# Reshaping a minibinder against Archease

The target is Archease from a Deltaproteobacteria bacterium.

Target sequence: MADHSFEEHVGEVRLLVRAGTLAELFAESGRALAELMTDAAGAPTGATEHVVVRARDREALLVEWINELVYRSETRKKVYTEFDVERVDDHELSVAAHGVDATDLRTAVKAATFHDLRIDEGPEGFRASVVLDV

Starting binder sequence: SIIDEIIELLDELIEETGENEHMKEKHKEILREDSEDAEEPYRFFKRQYKHLAKKNPGNEELKRIAELFGELIEEQFN

Folding the sequences together gives this model.
């Protein structure tokens, strides 16, 4: 089971994610981003997009993942709401992502940052904290 | 060219920190493609690097990259 929460500050939103697996952690972070971007997440209507991101470690990978979704959402006018993680390790993430057309994005998320960025792994799974510029 | 200048600065940033390496490599690929359909990507990159520069005020490369994307958009899509 995965969940997320937000802590809001001026010009920033801290995203907190909990998940039982690394794959669930990345998927939940994508769902959290979608929640920031729109209130109305319907069924996916577009074709599947295959997203691959790479990084030097899992923390950097989370930043690359979120930034890739922001890029795709802004340039393709979609919000990605469902994610099927095909593979993940500490250096690469491969996801089949499903988007809905976005006629009006509520929040302009600009980037995930490295500020206070962490992923903690413990007996109950994973916990991540990432600060988003908005 | 403006594109070559941006790529050079992106290479410098990757070498300095390694942060956002995948993103910066993708941006270089889009720049090398130099598609007539690149207006939305270039406008997004301008906004993104402008914001990153604001959050990293000592990083002159980020500021310059944002400026160069602005110049590129004006030159190509005026």
């Amino acid at each position: 089971m995965a969940d997320h929460s937000f802590e809001e500050h001026v010009g920033e939103v801290r995203l907190l994610v909990r998940a039982g697996t690394l794959a669930e952690l990345f998927a939940e972070s994508g769902r959290a981003l979608a929640e920031l971007m729109t209130d109305a997440a319907g069924a996916p209507t577009g074709a599947t997009e295959h997203v691959v991101v790479r990084a030097r470690d899992r923390e950097a990978l989370l930043v690359e993942w979120i930034n890739e979704l922001v890029y795709r959402s802004e340039t393709r006018k979609k919000v990605y709401t469902e994610f099927d993680v095909e593979r993940v390790d500490d250096h690469e993430l491969s996801v089949a992502a499903h988007g809905v057309d976005a006629t009006d994005l509520r929040t302009a998320v600009k980037a995930a940052t490295f500020h206070d960025l962490r992923i903690d792994e413990g007996p109950e799974g994973f916990r991540a904290s990432v600060v988003l510029d908005v | 060219s403006i594109i070559d200048e941006i790529i050079e600065l992106l290479d410098e940033l990757i070498e300095e920190t390694g942060e956002n390496e995948h993103m910066k490599e993708k941006h270089k690929e889009i720049l090398r493609e130099d598609s007539e359909d690149a207006e939305e990507p270039y406008r997004f990159f301008k906004r993104q690097y402008k914001h990153l520069a604001k959050k990293n005020p000592g990083n002159e490369e980020l500021k310059r990259i944002a400026e160069l994307f602005g110049e590129l958009i004006e030159e190509q899509f005026n």

All structures and binding changes described here are computational predictions, not experimental observations.

## Round 1: P41A

The first swap, P41A, replaces a proline in the binder's third helix that lightly brushes target Y71 and T75. Predicted affinity decreases, and the starting design remains the parent sequence.

The alanine and binder I30 both settle against target Y71, and binder Q48 gains a hydrogen bond, but binder E19, N20 and E21 each lose an interaction. Proline's rigid ring may help set a geometry that keeps this other stretch of the binder engaged.

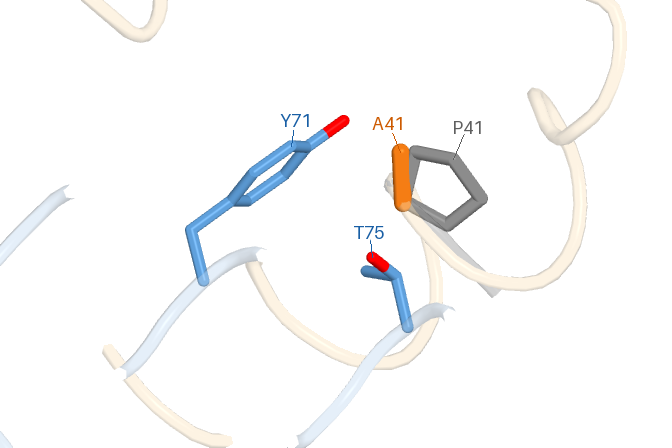
P41A beside target Y71 and T75, with the old side chain in gray, the new one in orange and target residues in blue. The close-ups each come from a single predicted structure, whose polar contacts are dashed; some don't hold up in repeat predictions, and the text doesn't count them.

## Round 2: Q48F

Binder Q48, also in helix 3, makes only glancing contact with target K110 and A111. With Q48F, predicted binding is greatly improved, and the variant becomes the parent sequence.

The phenylalanine touches those residues just as lightly, while binder M23 gains contact with target N67. These contacts hardly explain so large an effect, though a rigid, nonpolar ring may suit the space better than a flexible amide.

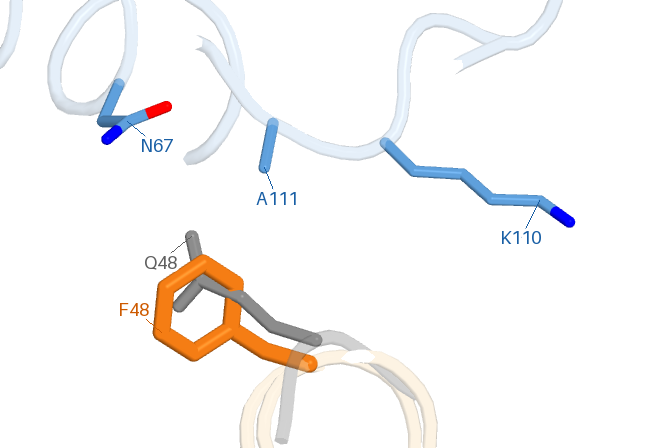
Q48F with target N67, K110 and A111.

## Round 3: I30L, E40K and K55R

I30L alters a helix 2 residue that grazes target Y71. In helix 3, E40K reverses a charge lying loosely against target E74, T75 and K77, and K55R replaces a lysine salt-bridged to target D133. The combination ranks far lower and is dropped.

Binder L30 makes no lasting contact, while R55 pairs with target E12 and D133 and touches T113. Binder K40 rests on target T75 but brings its positive charge near K77. That repulsion is a plausible cost, as are hydrogen bonds lost by binder N20 and H22, although both form others. No single swap can be blamed.

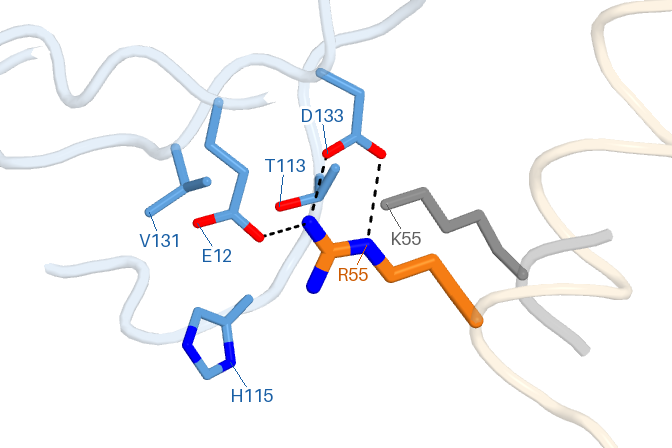
K55R with target E12, T113, H115, V131 and D133.

## Round 4: F48V

F48V trades the binder's ring beside target K110 and A111 for a small, branched side chain. Predicted affinity decreases sharply, so F48 stays.

The variant cannot be placed reliably on the target, leaving no new contacts to interpret. Valine has less reach than phenylalanine and is less suited to helices, and either property could matter.

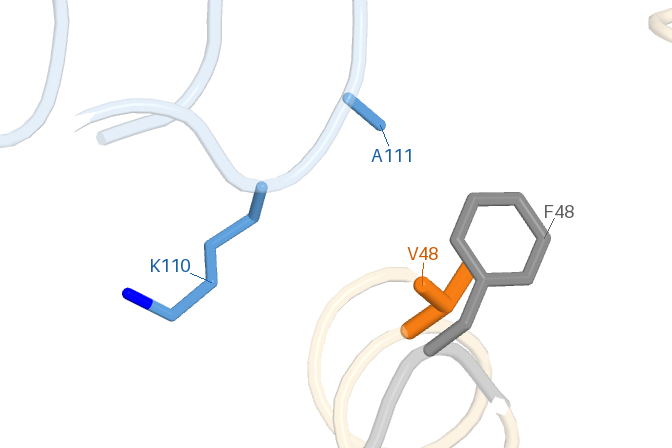
F48V with target K110 and A111.

## Round 5: K55V

Binder K55 forms a salt bridge from helix 3 to target D133, and K55V removes its charge. The swap is computed to be unfavorable and is not kept.

Valine has no persistent contact with the target, and binder F44 loses touch with target T75. This acidic part of the target probably prefers a long, positively charged partner.

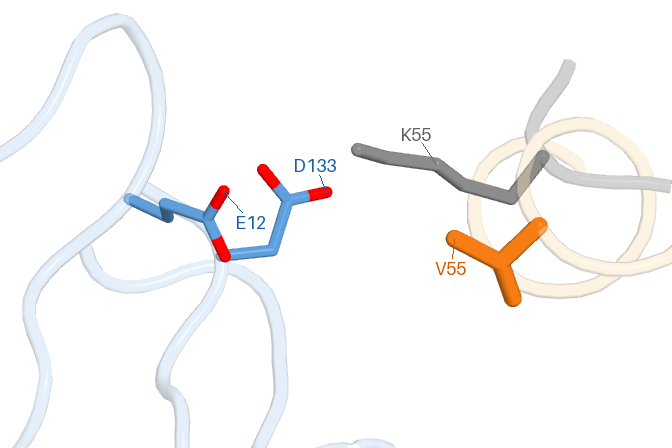
K55V with target E12 and D133.

## Round 6: N20Y

N20Y changes the loop before the binder's second helix, where asparagine hydrogen-bonds to target N67. Predicted affinity increases, and Y20 joins the parent sequence.

The tyrosine lies against target V63 and F114 and hydrogen-bonds to the backbone of target A112. Its ring can cover nonpolar surface while its hydroxyl remains available for polar bonding. That combination apparently outweighs losing both the N67 bond and one from binder H22 to the backbone of target V52.

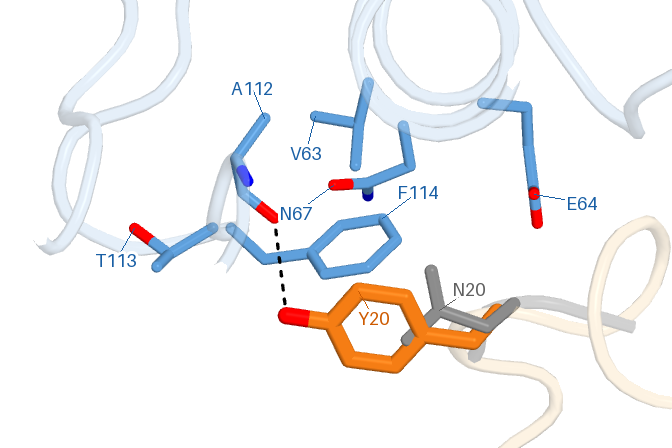
N20Y with target V63, E64, N67, A112, T113 and F114.

## Round 7: T17S, H22G and H51T

T17S changes a binder loop residue with no lasting target contact. H22G removes a helix 2 histidine that touches target V53 and E64 and hydrogen-bonds to the backbone of R54. H51T replaces a helix 3 histidine that lies against target K110 and D133, hydrogen-bonding to the latter. Together they rank higher, and all three are carried forward.

Binder S17 stays off the target, G22 retains its backbone hydrogen bond to target E64, and T51 touches target D133. Meanwhile, binder F48 settles onto target A111, and binder K55 adds a salt bridge to target E12. Smaller residues may let their neighbors seat more closely, but the contribution of each swap is unknown.

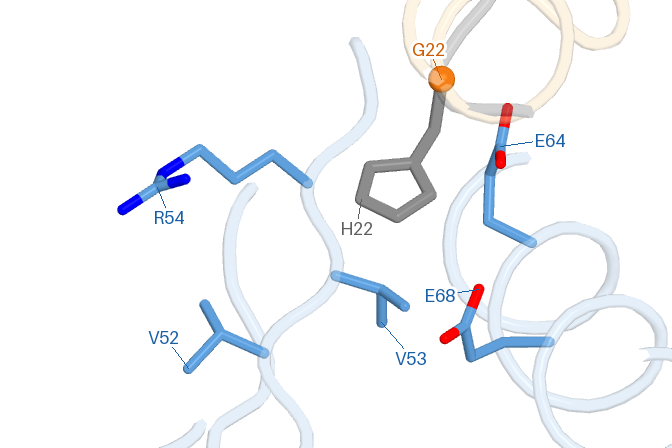
H22G with target V52, V53, R54, E64 and E68.

## Round 8: E40K, F48Y and T51H

Along binder helix 3, E40 forms a salt bridge with target K77, F48 rests on target A111, and T51 contacts target D133. With E40K, F48Y and T51H together, predicted binding is strongly reduced, and the parent sequence stands.

Binder K40 loses the bridge and only skims target T75, while Y48 sits loosely by target N67, K110 and A111. Binder H51 recovers its earlier contacts, which does not rescue the design. The lost charge pair or a poorly accommodated tyrosine hydroxyl could be responsible, though the bulkier histidine cannot be ruled out.

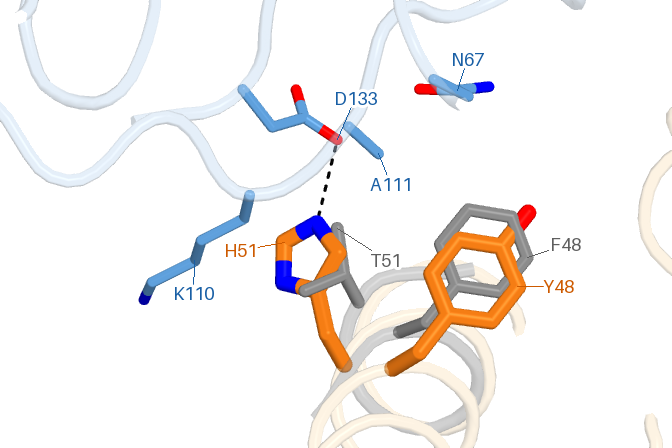
T51H and F48Y with target N67, K110, A111 and D133.

## Round 9: G22L, P41I and F44Y

G22L adds a side chain where the binder backbone bonds to target E64. P41I replaces the proline resting on target T75, and F44Y adds a hydroxyl to the helix 3 ring covering target V70, Y71 and E74. This set is computed to be highly unfavorable and is discarded.

Binder L22 touches target R54, I41 reaches target Y71 as well as T75, and Y44 keeps the same partners. Binder M23 and I30 gain contacts too, but binder positions 21 and 22 both lose their backbone bonds to target E64. Extra nonpolar contact seems a poor exchange for those bonds, whichever swap disrupts them.

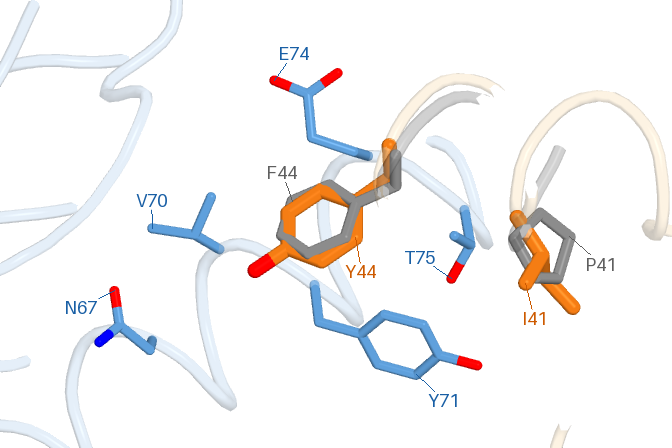
F44Y and P41I with target N67, V70, Y71, E74 and T75.

## Round 10: F44G

F44G removes the binder side chain that spans target V70, Y71 and E74. The variant ranks far below the parent sequence, which keeps F44.

Glycine retains only a faint contact with target E74. The likely cost is the loss of buried nonpolar surface, perhaps compounded by glycine's flexibility within a helix.

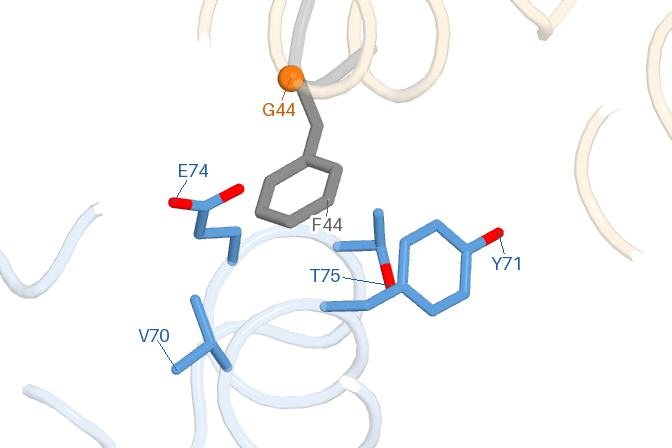
F44G with target V70, Y71, E74 and T75.

## Round 11: E19K, M23S and K55Y

E19K reverses the charge of a binder loop residue touching target F114. M23S shortens a helix 2 residue that contacts target N67 and bonds through its backbone to E64. K55Y replaces the lysine bridging target E12 and D133. There is a large decrease in predicted affinity, and none of the swaps is retained.

No dependable bound arrangement emerges for this variant. Losing the lysine's salt bridges plausibly contributes, as round 5 suggests, but the other two swaps may also matter.

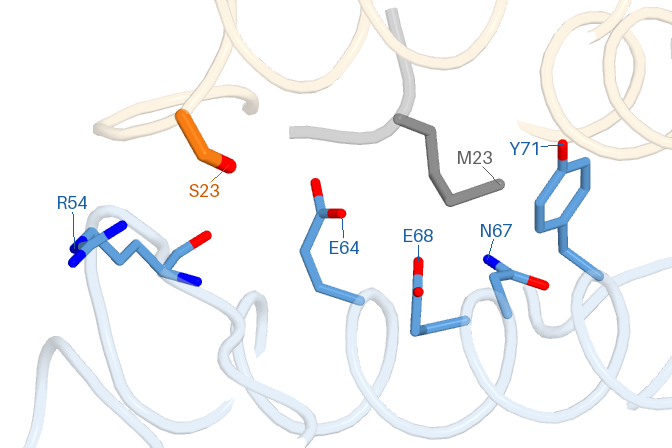
M23S, with the variant overlaid on the parent's pose, beside target R54, E64, N67, E68 and Y71.

## Round 12: I14H

Binder I14, in helix 1, has only marginal contact with target R56. Predicted binding is reduced by I14H, so isoleucine remains.

The histidine does not engage the target consistently. Binder Y20 also loses its hydrogen bond to target A112, and binder E21 its salt bridge to target R56. Isoleucine may support the nearby loop from within the binder, shaping the interface indirectly.

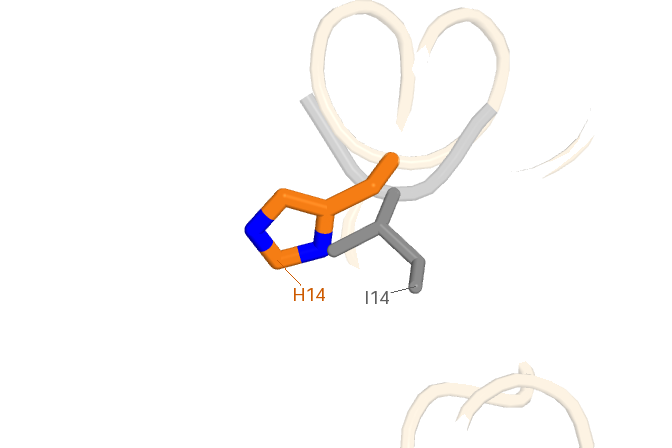
I14H, with no target residue near enough to be drawn.

## Round 13: E19T

E19T puts a shorter, uncharged residue in the binder loop, where glutamate leans on target F114. The design ranks lower and is set aside.

Threonine still touches target F114, so the contacts do not explain the result. A change in charge or in the loop's preferred shape is possible.

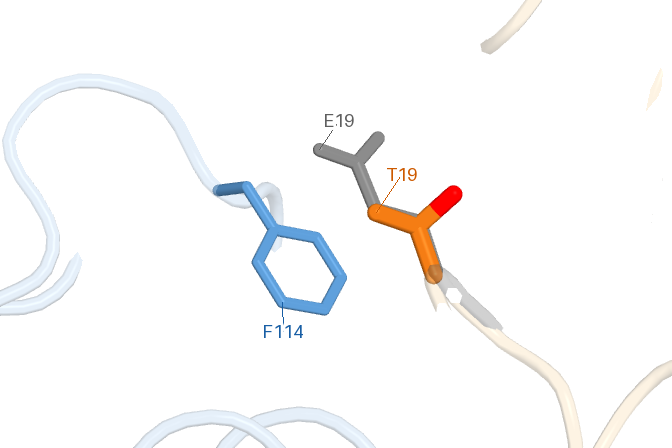
E19T with target F114.

## Round 14: F44L

F44L replaces the binder's aromatic contact with target V70, Y71 and E74 by an aliphatic side chain. Predicted binding is essentially unchanged, and the parent sequence keeps phenylalanine.

Leucine holds on to target Y71 and E74 but not V70, while binder K54 gains a salt bridge to target D133. Set beside F44G, this suggests that nonpolar bulk matters more here than aromaticity, although the new bridge may mask a small loss.

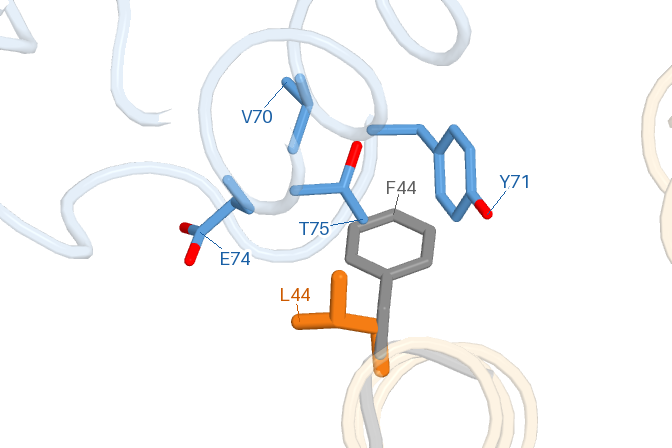
F44L with target V70, Y71, E74 and T75.

## Round 15: P41L

P41L places a larger side chain where the binder's proline meets target T75. Predicted affinity decreases, and P41 is retained.

Leucine contacts target Y71 and T75, binder I30 also reaches Y71, and binder K54 pairs with target D133. However, binder Y20 loses its hydrogen bond to target A112. As in rounds 1 and 9, added contact with Y71 accompanies losses around the binder's loop, suggesting that replacing proline shifts how the binder sits.

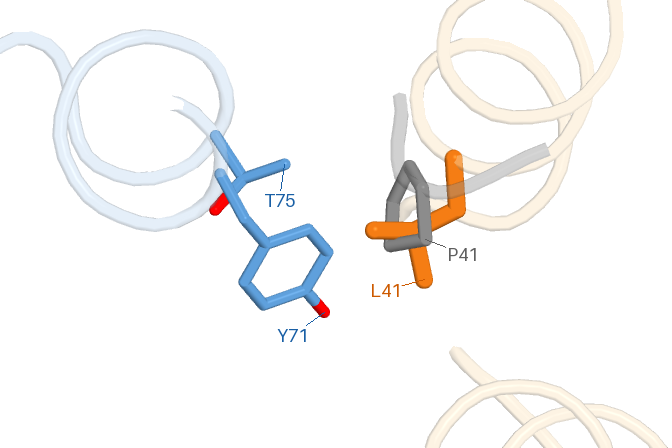
P41L with target Y71 and T75.

## Round 16: P41A, F45D and I65A

P41A removes the proline against target T75, and F45D puts a charge where a helix 3 ring meets target Y71. I65A trims a binder helix 4 residue that has no regular target contact. The trio is computed to be very unfavorable, leaving the parent sequence as it is.

The variant's position on the target is too uncertain to assign contacts. Aspartate is probably a poor substitute against an aromatic ring, and I65A might weaken the binder's core. Only P41A has been tried alone, and it too ranks lower.

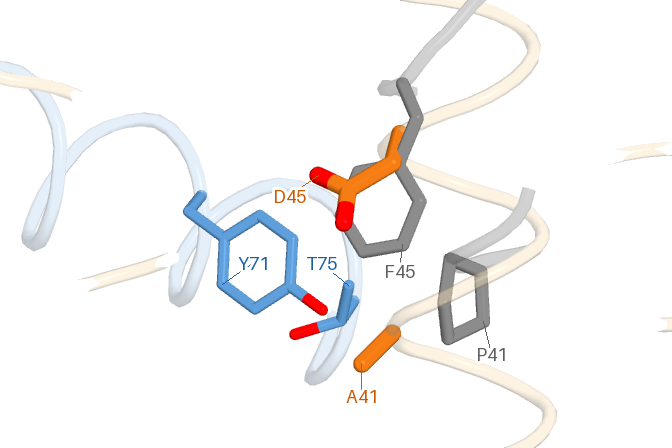
P41A and F45D with target Y71 and T75.

## The final design

The best design is the one from round 7, carrying T17S, N20Y, H22G, Q48F and H51T. It ranks far higher than the start, and its interface is predicted with confidence.

Final binder sequence: SIIDEIIELLDELIEESGEYEGMKEKHKEILREDSEDAEEPYRFFKRFYKTLAKKNPGNEELKRIAELFGELIEEQFN

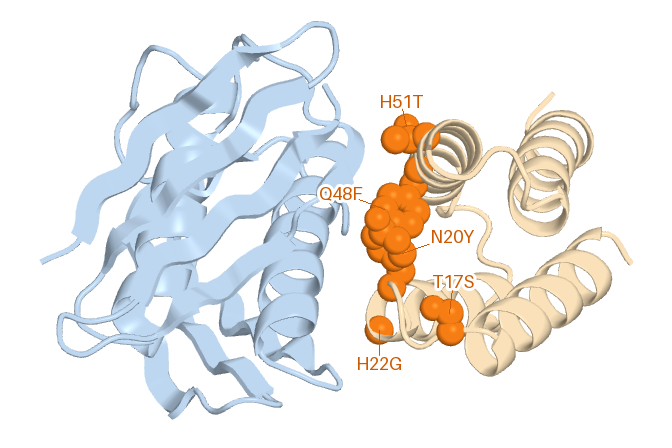
The whole final complex, with the target in pale blue, the binder in pale orange and side chains that differ from the start as orange spheres.

## What this target wants from a binder

The predictions favor aromatic residues at two binder positions: phenylalanine at 48, against target A111, and tyrosine at 20, against target V63 and F114 with a hydrogen bond to A112. They also favor nonpolar bulk around target Y71, supplied by phenylalanine or leucine at binder position 44 and, less certainly, by F45.

Complementary charges surround these contacts. Binder E21, K26, E40 and R47 pair with target R56, E68, K77 and E74, respectively, and binder K55 reaches target E12 and D133. Of these, only K55 is tested alone. The backbone of binder residues 21 to 23 bonds to target E64, and small residues at binder positions 22 and 51 are favored as part of a joint change with T17S.

The predictions argue against shrinking binder position 44 to glycine or 48 to valine, removing the charge at 55, and probably placing a positive charge at 40. They also favor keeping binder I14, E19 and P41, whose modest contacts understate the computed cost of the replacements tried.